The target is a dihydrofolate reductase from Gammaproteobacteria.

Target sequence: MSVSLIAALDHDHAIGKGGQMPWHLPDDLRHFKALTLGKVVLMGYRTALSIGRALPGRQNLVLSRRHDAPFPGQETVRSLEEALAIADGRALMVIGGGEVYRLALPLARRLFLTWVDRRVEAADTFFPRVRFSEWVEVSRVHHPADAKHACAFDFVEYVRE

Starting binder: MRRRRFNREGFRLFLDILEALVRSGRLNEDTFDARYQIFEEAGVDDAVFRQIYRYFILFDPEEFLEGLEEVYEKYGV

This is the structural model for those sequences.
């Protein structure tokens, strides 16, 4: 059983602005899909609303006190503990937002972070502070800016010491 | 003011073109991006373009079309 966090963040650890992802990076979306497909994903209520539908091919868990999740194919859980019980030894992929990342970070064994080479002006949502001395970088793949990507970024995987 | 006013017919044209491209198997990153000008002229927030693009990347064609239907309804087009 493992808890993993997956996020894209800028140099200031910004992950969102106005309830939206602040960049247009198609290959990061494909990377996200590749890492989460076939797994259990956990997200906050606002993230579930922002995605707008259940993610296909994944078990969709929404951390919320509400009775119902925002969309068909999503399931409400009231705690991280409940999400772990449902996962039942399978990988749990935490996909956002900032509050759910913060809640899950103490239990996480892997981080899949995309470091986006820009600074988001007036960001309002941030990835929690990570004590990187507790983590080992095990992979880094650079993606340059190109015709489809306004900025460069790195796919980086960390595992907890 | 730099923002265009909402142009209902322009936005409907944008969505209709995306639908046609999906149904004909011709929607890809290039054909999607080529429609940005029509979208921009409709006076809709760029976040909506990115949201629809996310649907294109994350969902298969049938689910994408369902997502487009929700956008049509939201904007009354």
């Amino acid at each position: 059983m493992s808890v993993s966090l997956i996020a894209a963040l800028d140099h200031d650890h910004a992950i969102g602005k106005g309830g939206q992802m602040p960049w247009h990076l198609p290959d990061d979306l494909r990377h996200f899909k590749a890492l989460t497909l076939g797994k259990v994903v956990l997200m906050g209520y606002r993230t579930a609303l922002s995605i707008g539908r259940a993610l296909p091919g994944r078990q969709n868990l929404v951390l919320s006190r509400r009775h119902d999740a925002p969309f068909p194919g999503q399931e409400t859980v009231r705690s991280l503990e409940e999400a772990l019980a449902i996962a039942d030894g399978r990988a749990l992929m935490v996909i956002g937002g900032g509050e759910v990342y913060r809640l899950a970070l103490p239990l996480a064994r892997r981080l899949f972070l995309t470091w986006v080479d820009r600074r988001v002006e007036a960001a309002d949502t941030f990835f929690p502070r990570v004590r990187f001395s507790e983590w080992v970088e095990v992979s880094r793949v650079h993606h340059p800016a190109d015709a489809k990507h306004a900025c460069a970024f790195d796919f980086v995987e960390y595992v907890r010491e | 003011m730099r923002r265009r006013r909402f142009n209902r017919e322009g936005f409907r044209l944008f969505l209709d073109i995306l639908e046609a491209l999906v149904r004909s198997g011709r929607l890809n990153e290039d054909t999607f991006d080529a429609r940005y000008q029509i979208f921009e002229e409709a006076g809709v927030d760029d976040a909506v373009f990115r949201q629809i693009y996310r649907y294109f990347i994350l969902f298969d064609p049938e689910e994408f079309l369902e997502g487009l239907e929700e956008v049509y309804e939201k904007y009354g087009v």

All structures and binding effects described here are computed, and none is measured.

## Trial 1

Leu58Val + Glu70Gln alters helices 3 and 4 of the binder. The starting design has no reliable placement on the target, so neither original residue has known partners. The variant underperforms in silico, and the start remains the reference. Its placement is also uncertain, so contacts cannot explain the decline.

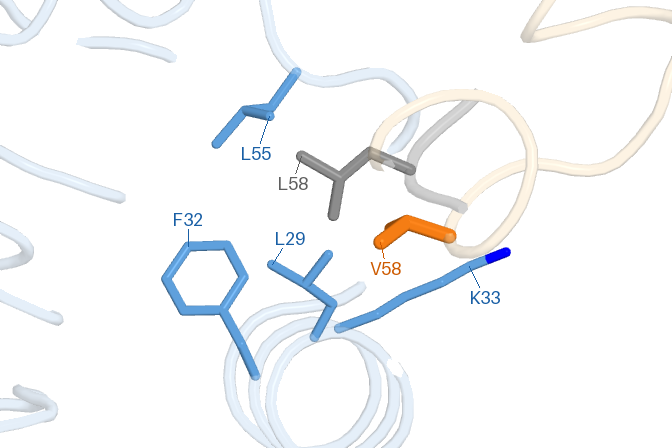
Leu58Val beside target Leu29, Phe32, Lys33 and Leu55, with the old side chain gray, the new one orange and target residues blue. These views use one predicted model apiece and draw its polar contacts as dashes; the text follows the consensus of the predictions, so the two can differ.

## Trial 2

Gln51Lys + Arg54Met changes two helix 3 residues, again without known partners. Predicted affinity rises, and this becomes the reference. The binder now settles into a defined position, with Met54 against target Leu29 and Ile51 and Lys51 grazing target Ser50 and Ile51. Methionine plausibly suits this nonpolar patch better than charged arginine, though neither substitution is tested alone.

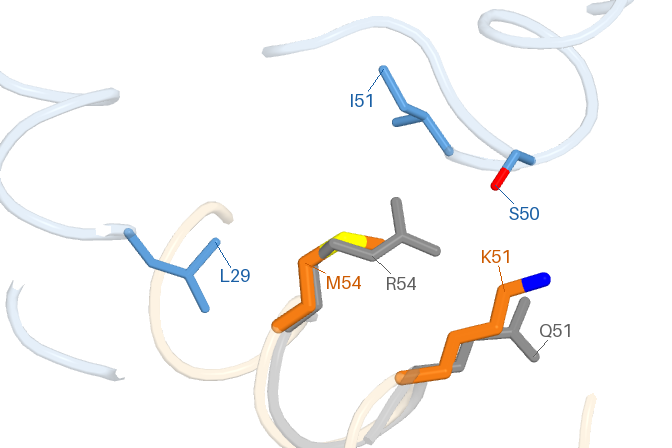
Arg54Met and Gln51Lys with target Leu29, Ser50 and Ile51.

## Trial 3

In Thr31Gln + Asp60Thr + Gly67Lys, only the helix 4 glycine starts with a consistent contact, a light one with target Arg53. The result is expected to be a stronger binder, and all three are kept.

Lys67 lies against target Arg53 and hydrogen bonds to the Gly52 backbone, Thr60 brushes target Pro56, and Gln31 stays clear. Binder Lys51 gains a hydrogen bond to the target Ser50 backbone, and binder Ile57 and Phe59 add packing, although Glu70 loses its salt bridge to target Arg53. A closer overall fit may be responsible.

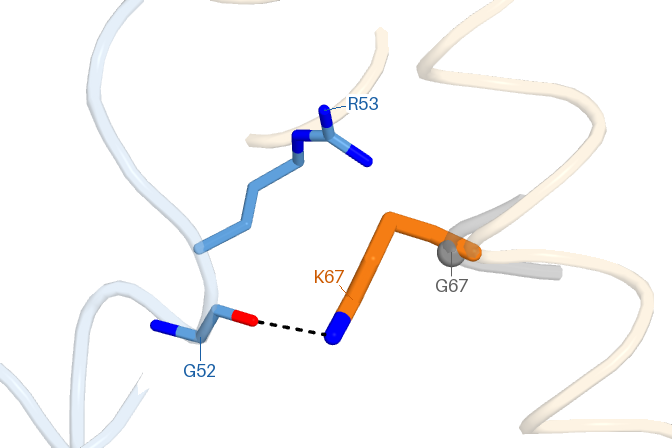
Gly67Lys with target Gly52 and Arg53.

## Trial 4

Leu58Met + Phe59Trp replaces a helix 3 leucine resting on target Phe32 and Leu55, and the following loop phenylalanine, which contacts target Ile51, Arg53, Leu55 and Pro56. Predicted affinity falls sharply, so the reference stands. The variant has no dependable pose. Both side chains remain hydrophobic, which suggests that shape matters here, and the larger indole may not fit.

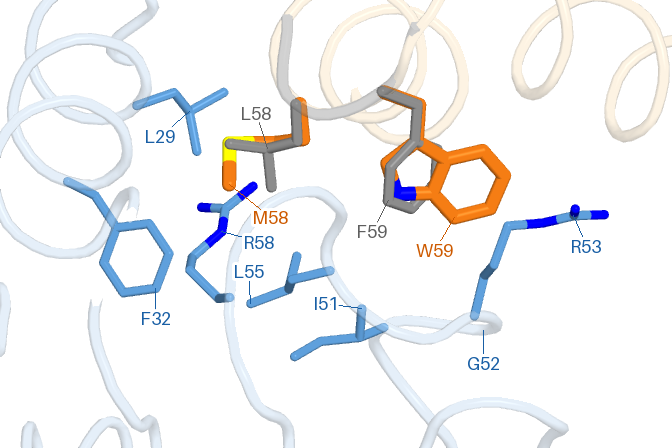
Phe59Trp and Leu58Met among target Leu29, Phe32, Ile51, Arg53 and Leu55.

## Trial 5

Gln37Pro + Glu63Asp + Glu66Ala changes a helix 2 residue with no regular partner and two helix 4 glutamates, both salt-bridged to target Arg53. Glu63 also touches target Pro56. The variant outperforms in silico and is the new reference.

Asp63 keeps its salt bridge, Ala66 only skims the arginine, and Pro37 makes no lasting contact. Binder Tyr55 now meets target Arg53 and hydrogen bonds to the Ile51 backbone, while Leu58 reaches target Leu29. These gains may outweigh the losses, which include Met54's contact with target Ile51 and Lys67's hydrogen bond.

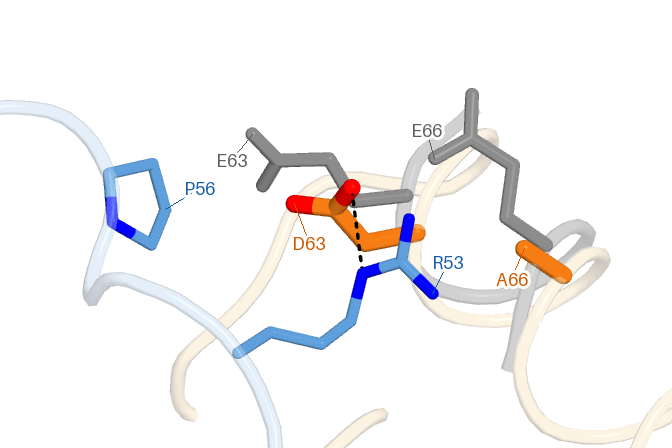
Glu63Asp and Glu66Ala with target Arg53 and Pro56.

## Trial 6

Tyr53Phe + Ala66Val removes the hydroxyl from a helix 3 tyrosine lying on target His24 and Pro26, and enlarges the alanine near target Arg53. This is expected to be a much weaker binder and is dropped.

Phe53 keeps both partners and adds target Leu29, while Val66 remains peripheral. However, binder Tyr55 loses its target Ile51 hydrogen bond and Arg53 packing, and Asp33 trades its salt bridge to target Lys148 for a hydrogen bond to His24. These indirect changes may explain the fall.

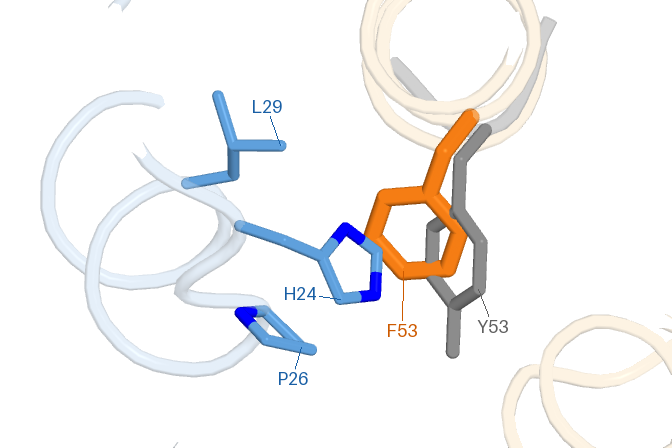
Tyr53Phe with target His24, Pro26 and Leu29.

## Trial 7

Gly10Lys + Ile17Arg + Asp33Ser combines two helix 1 positions outside the interface with the helix 2 aspartate that pairs with target Lys148. The variant badly underperforms in silico, leaving the reference unchanged.

None of the new residues holds a contact, though binder Glu29 picks up a salt bridge to the lysine. Tyr55 loses the same contacts as in trial 6, and Leu58 leaves target Leu29. The missing acid may matter, or arginine in place of hydrophobic Ile17 may disturb the binder's fold.

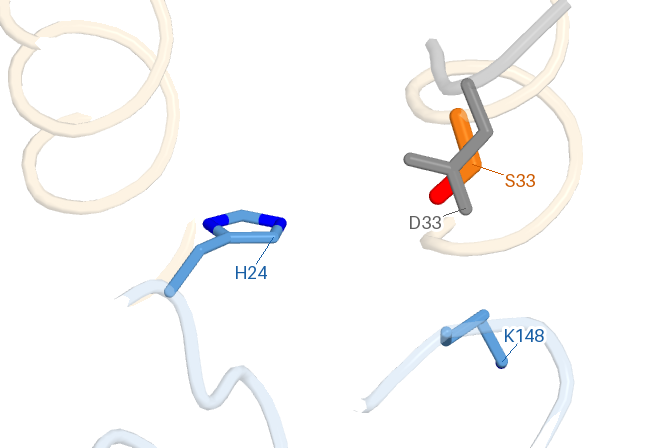
Asp33Ser with target His24 and Lys148.

## Trial 8

Leu58Ile + Asp63Glu + Glu70Lys alters the leucine contacting target Leu29, Phe32, Lys33 and Leu55, plus two acids that both pair with target Arg53 in the current reference. Predicted affinity drops steeply, and the set is discarded. No reliable pose remains. Glu63 was accommodated earlier, so likelier causes are isoleucine's different branching or a positive charge facing the arginine.

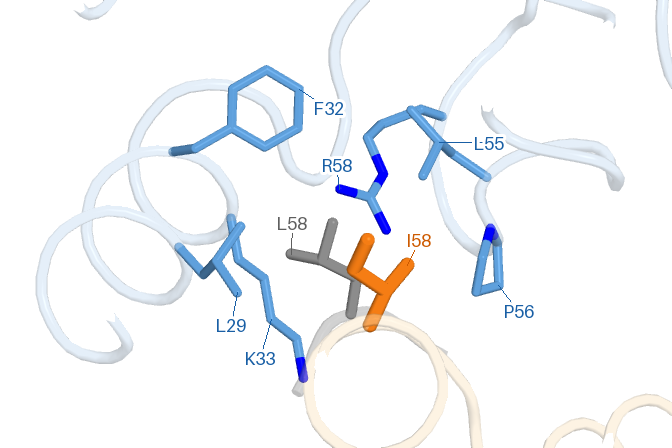
Leu58Ile, overlaid on the reference pose, with target Leu29, Phe32, Lys33 and Leu55.

## Trial 9

Glu29Leu + Phe59Tyr replaces a helix 2 glutamate, salt-bridged to target Arg30 but close to the like-charged Asp27, and adds a hydroxyl to the phenylalanine between target Ile51 and Pro56. A far weaker binder is expected, and neither substitution is kept. Placement becomes uncertain, perhaps because the charge pair is gone or because the hydroxyl suits its largely nonpolar surroundings poorly.

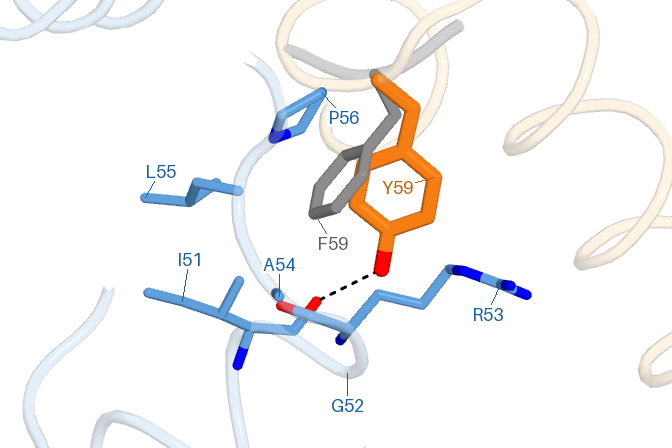
Phe59Tyr with target Ile51, Arg53, Leu55 and Pro56.

## Trial 10

Asp30Glu + Ile57Trp lengthens a helix 2 acid paired with target Lys148 and enlarges a helix 3 residue lying against target Leu29 and Arg30. The pair underperforms in silico by a wide margin and is rejected. The model cannot place it with confidence. Since position 30 keeps its charge, crowding by tryptophan is the more natural suspect.

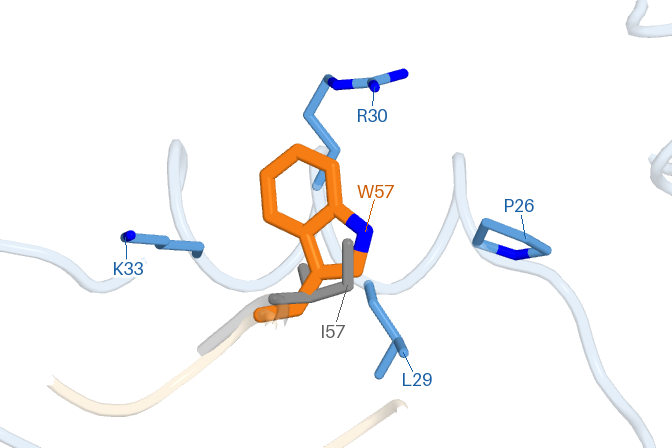
Ile57Trp with target Pro26, Leu29, Arg30 and Lys33.

## Trial 11

Phe32Met + Val77Ala changes helix 2 and the binder's last residue, neither position in regular contact with the target. Predicted affinity rises, and the variant takes over as the reference. The new residues also stay off the target, so contacts do not explain the gain. An effect on the binder's own packing is possible.

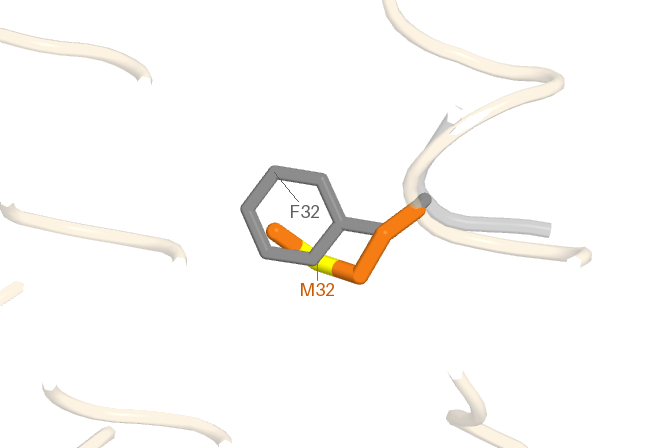
Phe32Met, with no target residue near enough to draw.

## Trial 12

Arg50Leu + Tyr53Ser + Tyr55Gln reworks helix 3. Arg50 touches target His24, Tyr53 covers His24 and Pro26, and Tyr55 hydrogen bonds to the target backbone at Ile51 and Arg53. Predicted affinity plunges, and the reference holds. The variant lacks a defined pose, probably because losing both rings removes much contact surface, although Arg50 may matter too.

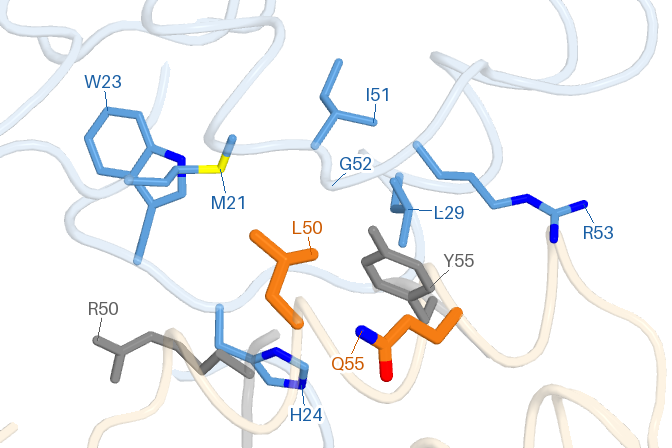
Arg50Leu and Tyr55Gln near target His24, Ile51, Gly52 and Arg53.

## Trial 13

Asp30Ala + Ile57His + Thr60Ile removes an acid paired with target Lys148, the isoleucine on target Pro26, Leu29 and Arg30, and the loop threonine on target Pro56. This is expected to be a much weaker binder and is not carried forward. Its position is unresolved. Histidine may be too polar or the wrong shape for Ile57's site, and the lost salt bridge could add to the cost.

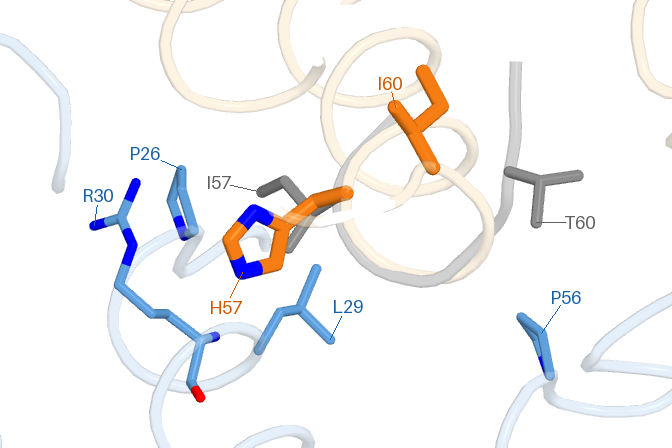
Ile57His and Thr60Ile with target Pro26, Leu29, Arg30 and Pro56.

## Trial 14

Ile57Arg + Leu58Glu + Ala66Arg puts charges at the two aliphatic positions flanking target Leu29 and at the alanine bordering target Arg53. The variant underperforms heavily in silico and is set aside. No trustworthy pose emerges. Burying charges against a hydrophobic surface is probably costly, and Arg66 may repel the target's arginine.

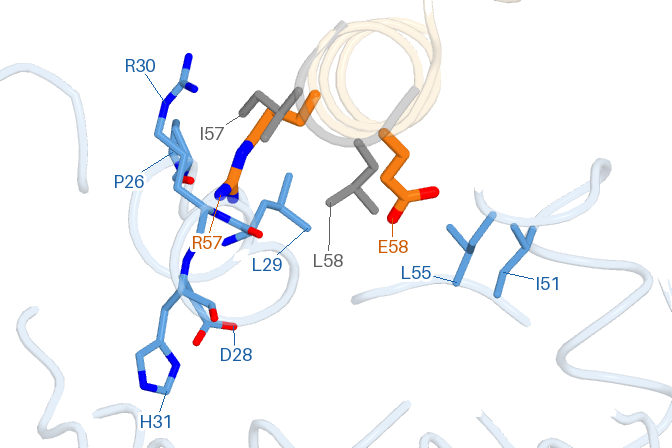
Leu58Glu and Ile57Arg, overlaid on the reference pose, near target Pro26, Leu29, Arg30 and Leu55.

## Trial 15

Glu40Asp + Phe49Tyr makes conservative changes in helices 2 and 3, at positions with no persistent target contact. Predicted affinity falls, so the reference stays. Tyr49 just reaches target His24 and Asp40 has no partner, while binder Ala47 and Met54 gain packing on target Gln20 and Ile51, respectively. These added contacts do not account for the decline.

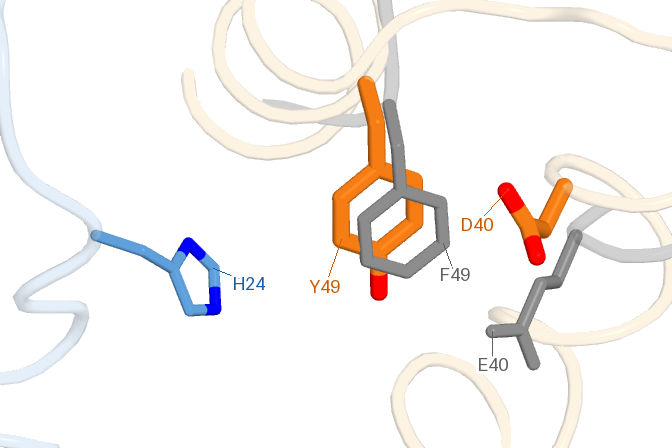
Phe49Tyr and Glu40Asp, with target His24.

## Trial 16

Glu29Tyr + Ala47Val replaces the glutamate paired with target Arg30 and a helix 3 alanine that grazes target Gln20. A substantially weaker binder is expected, and both are dropped.

Tyr29 lies against target Pro26, Arg30 and Lys148 but cannot form a salt bridge, and Val47 stays marginal. Binder Tyr55 and Leu58 lose the same contacts as in trial 7. Together with trial 9, this suggests that the acid is worth more than nonpolar bulk, though neither trial isolates it.

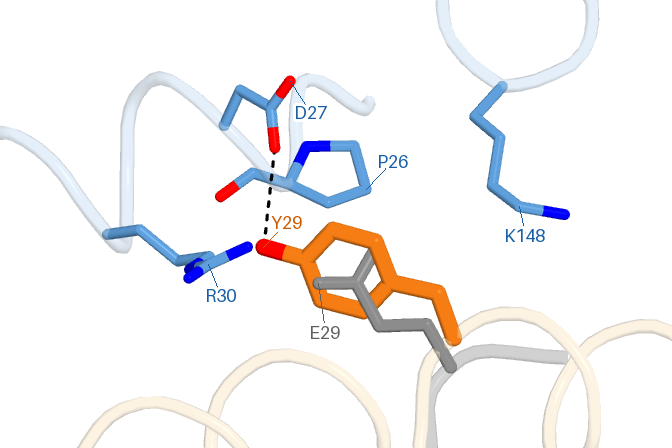
Glu29Tyr with target Pro26, Asp27, Arg30 and Lys148.

## Trial 17

Arg50Asp + Phe59His + Asp63Glu reverses the charge beside target His24, swaps the ring between target Ile51 and Pro56, and lengthens the acid on target Arg53. Predicted affinity falls a long way, and the reference is retained. The binder again has no secure placement. As with tryptophan and tyrosine, a more polar ring may be a poor substitute for Phe59, though the charge reversal could also be responsible.

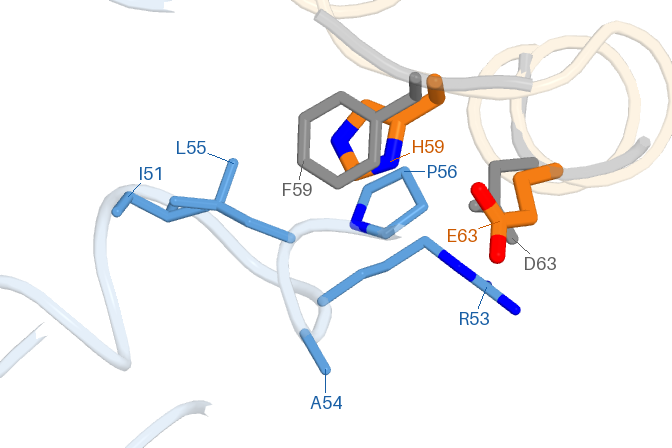
Phe59His and Asp63Glu, overlaid on the reference pose, with target Ile51, Arg53, Leu55 and Pro56.

## Final design

The best design comes from trial 11 and also carries the substitutions of trials 2, 3 and 5. It has a confidently modelled interface and is expected to be a much stronger binder than the start.

Final binder: MRRRRFNREGFRLFLDILEALVRSGRLNEDQMDARYPIFEEAGVDDAVFRKIYMYFILFTPEDFLAKLEEVYEKYGA

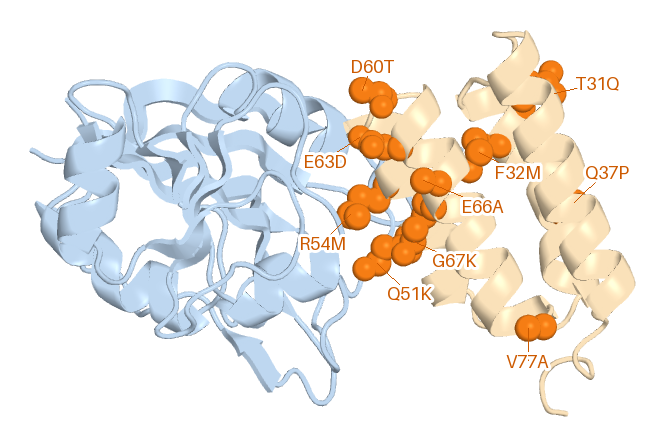
The final complex, with the target pale blue, the binder pale orange and side chains that differ from the start as orange spheres.

## What the predictions favor

The predictions favor a hydrophobic center of binder Met54, Ile57, Leu58 and Phe59, covering target Pro26, Leu29, Phe32, Ile51, Leu55 and Pro56. Tyrosines flank it, with Tyr53 on target His24 and Pro26, and Tyr55 hydrogen bonding to the target backbone at Ile51 and Arg53. Binder Arg50, Lys51 and Thr60 add contacts to target His24, Ser50 and Pro56, respectively.

Around the rim, they favor acids facing the target's basic residues: binder Glu29 for Arg30, Asp30 and Asp33 for Lys148, and Asp63 for Arg53. Position 66 can do without its acid.

They disfavor added bulk, polarity or charge at binder positions 57 to 59, and even similar replacements for Leu58. Variants that lose either tyrosine, or an acid at 29, 30 or 33, also have much lower predicted affinity. Every trial combines substitutions, so these preferences for individual positions remain inferences.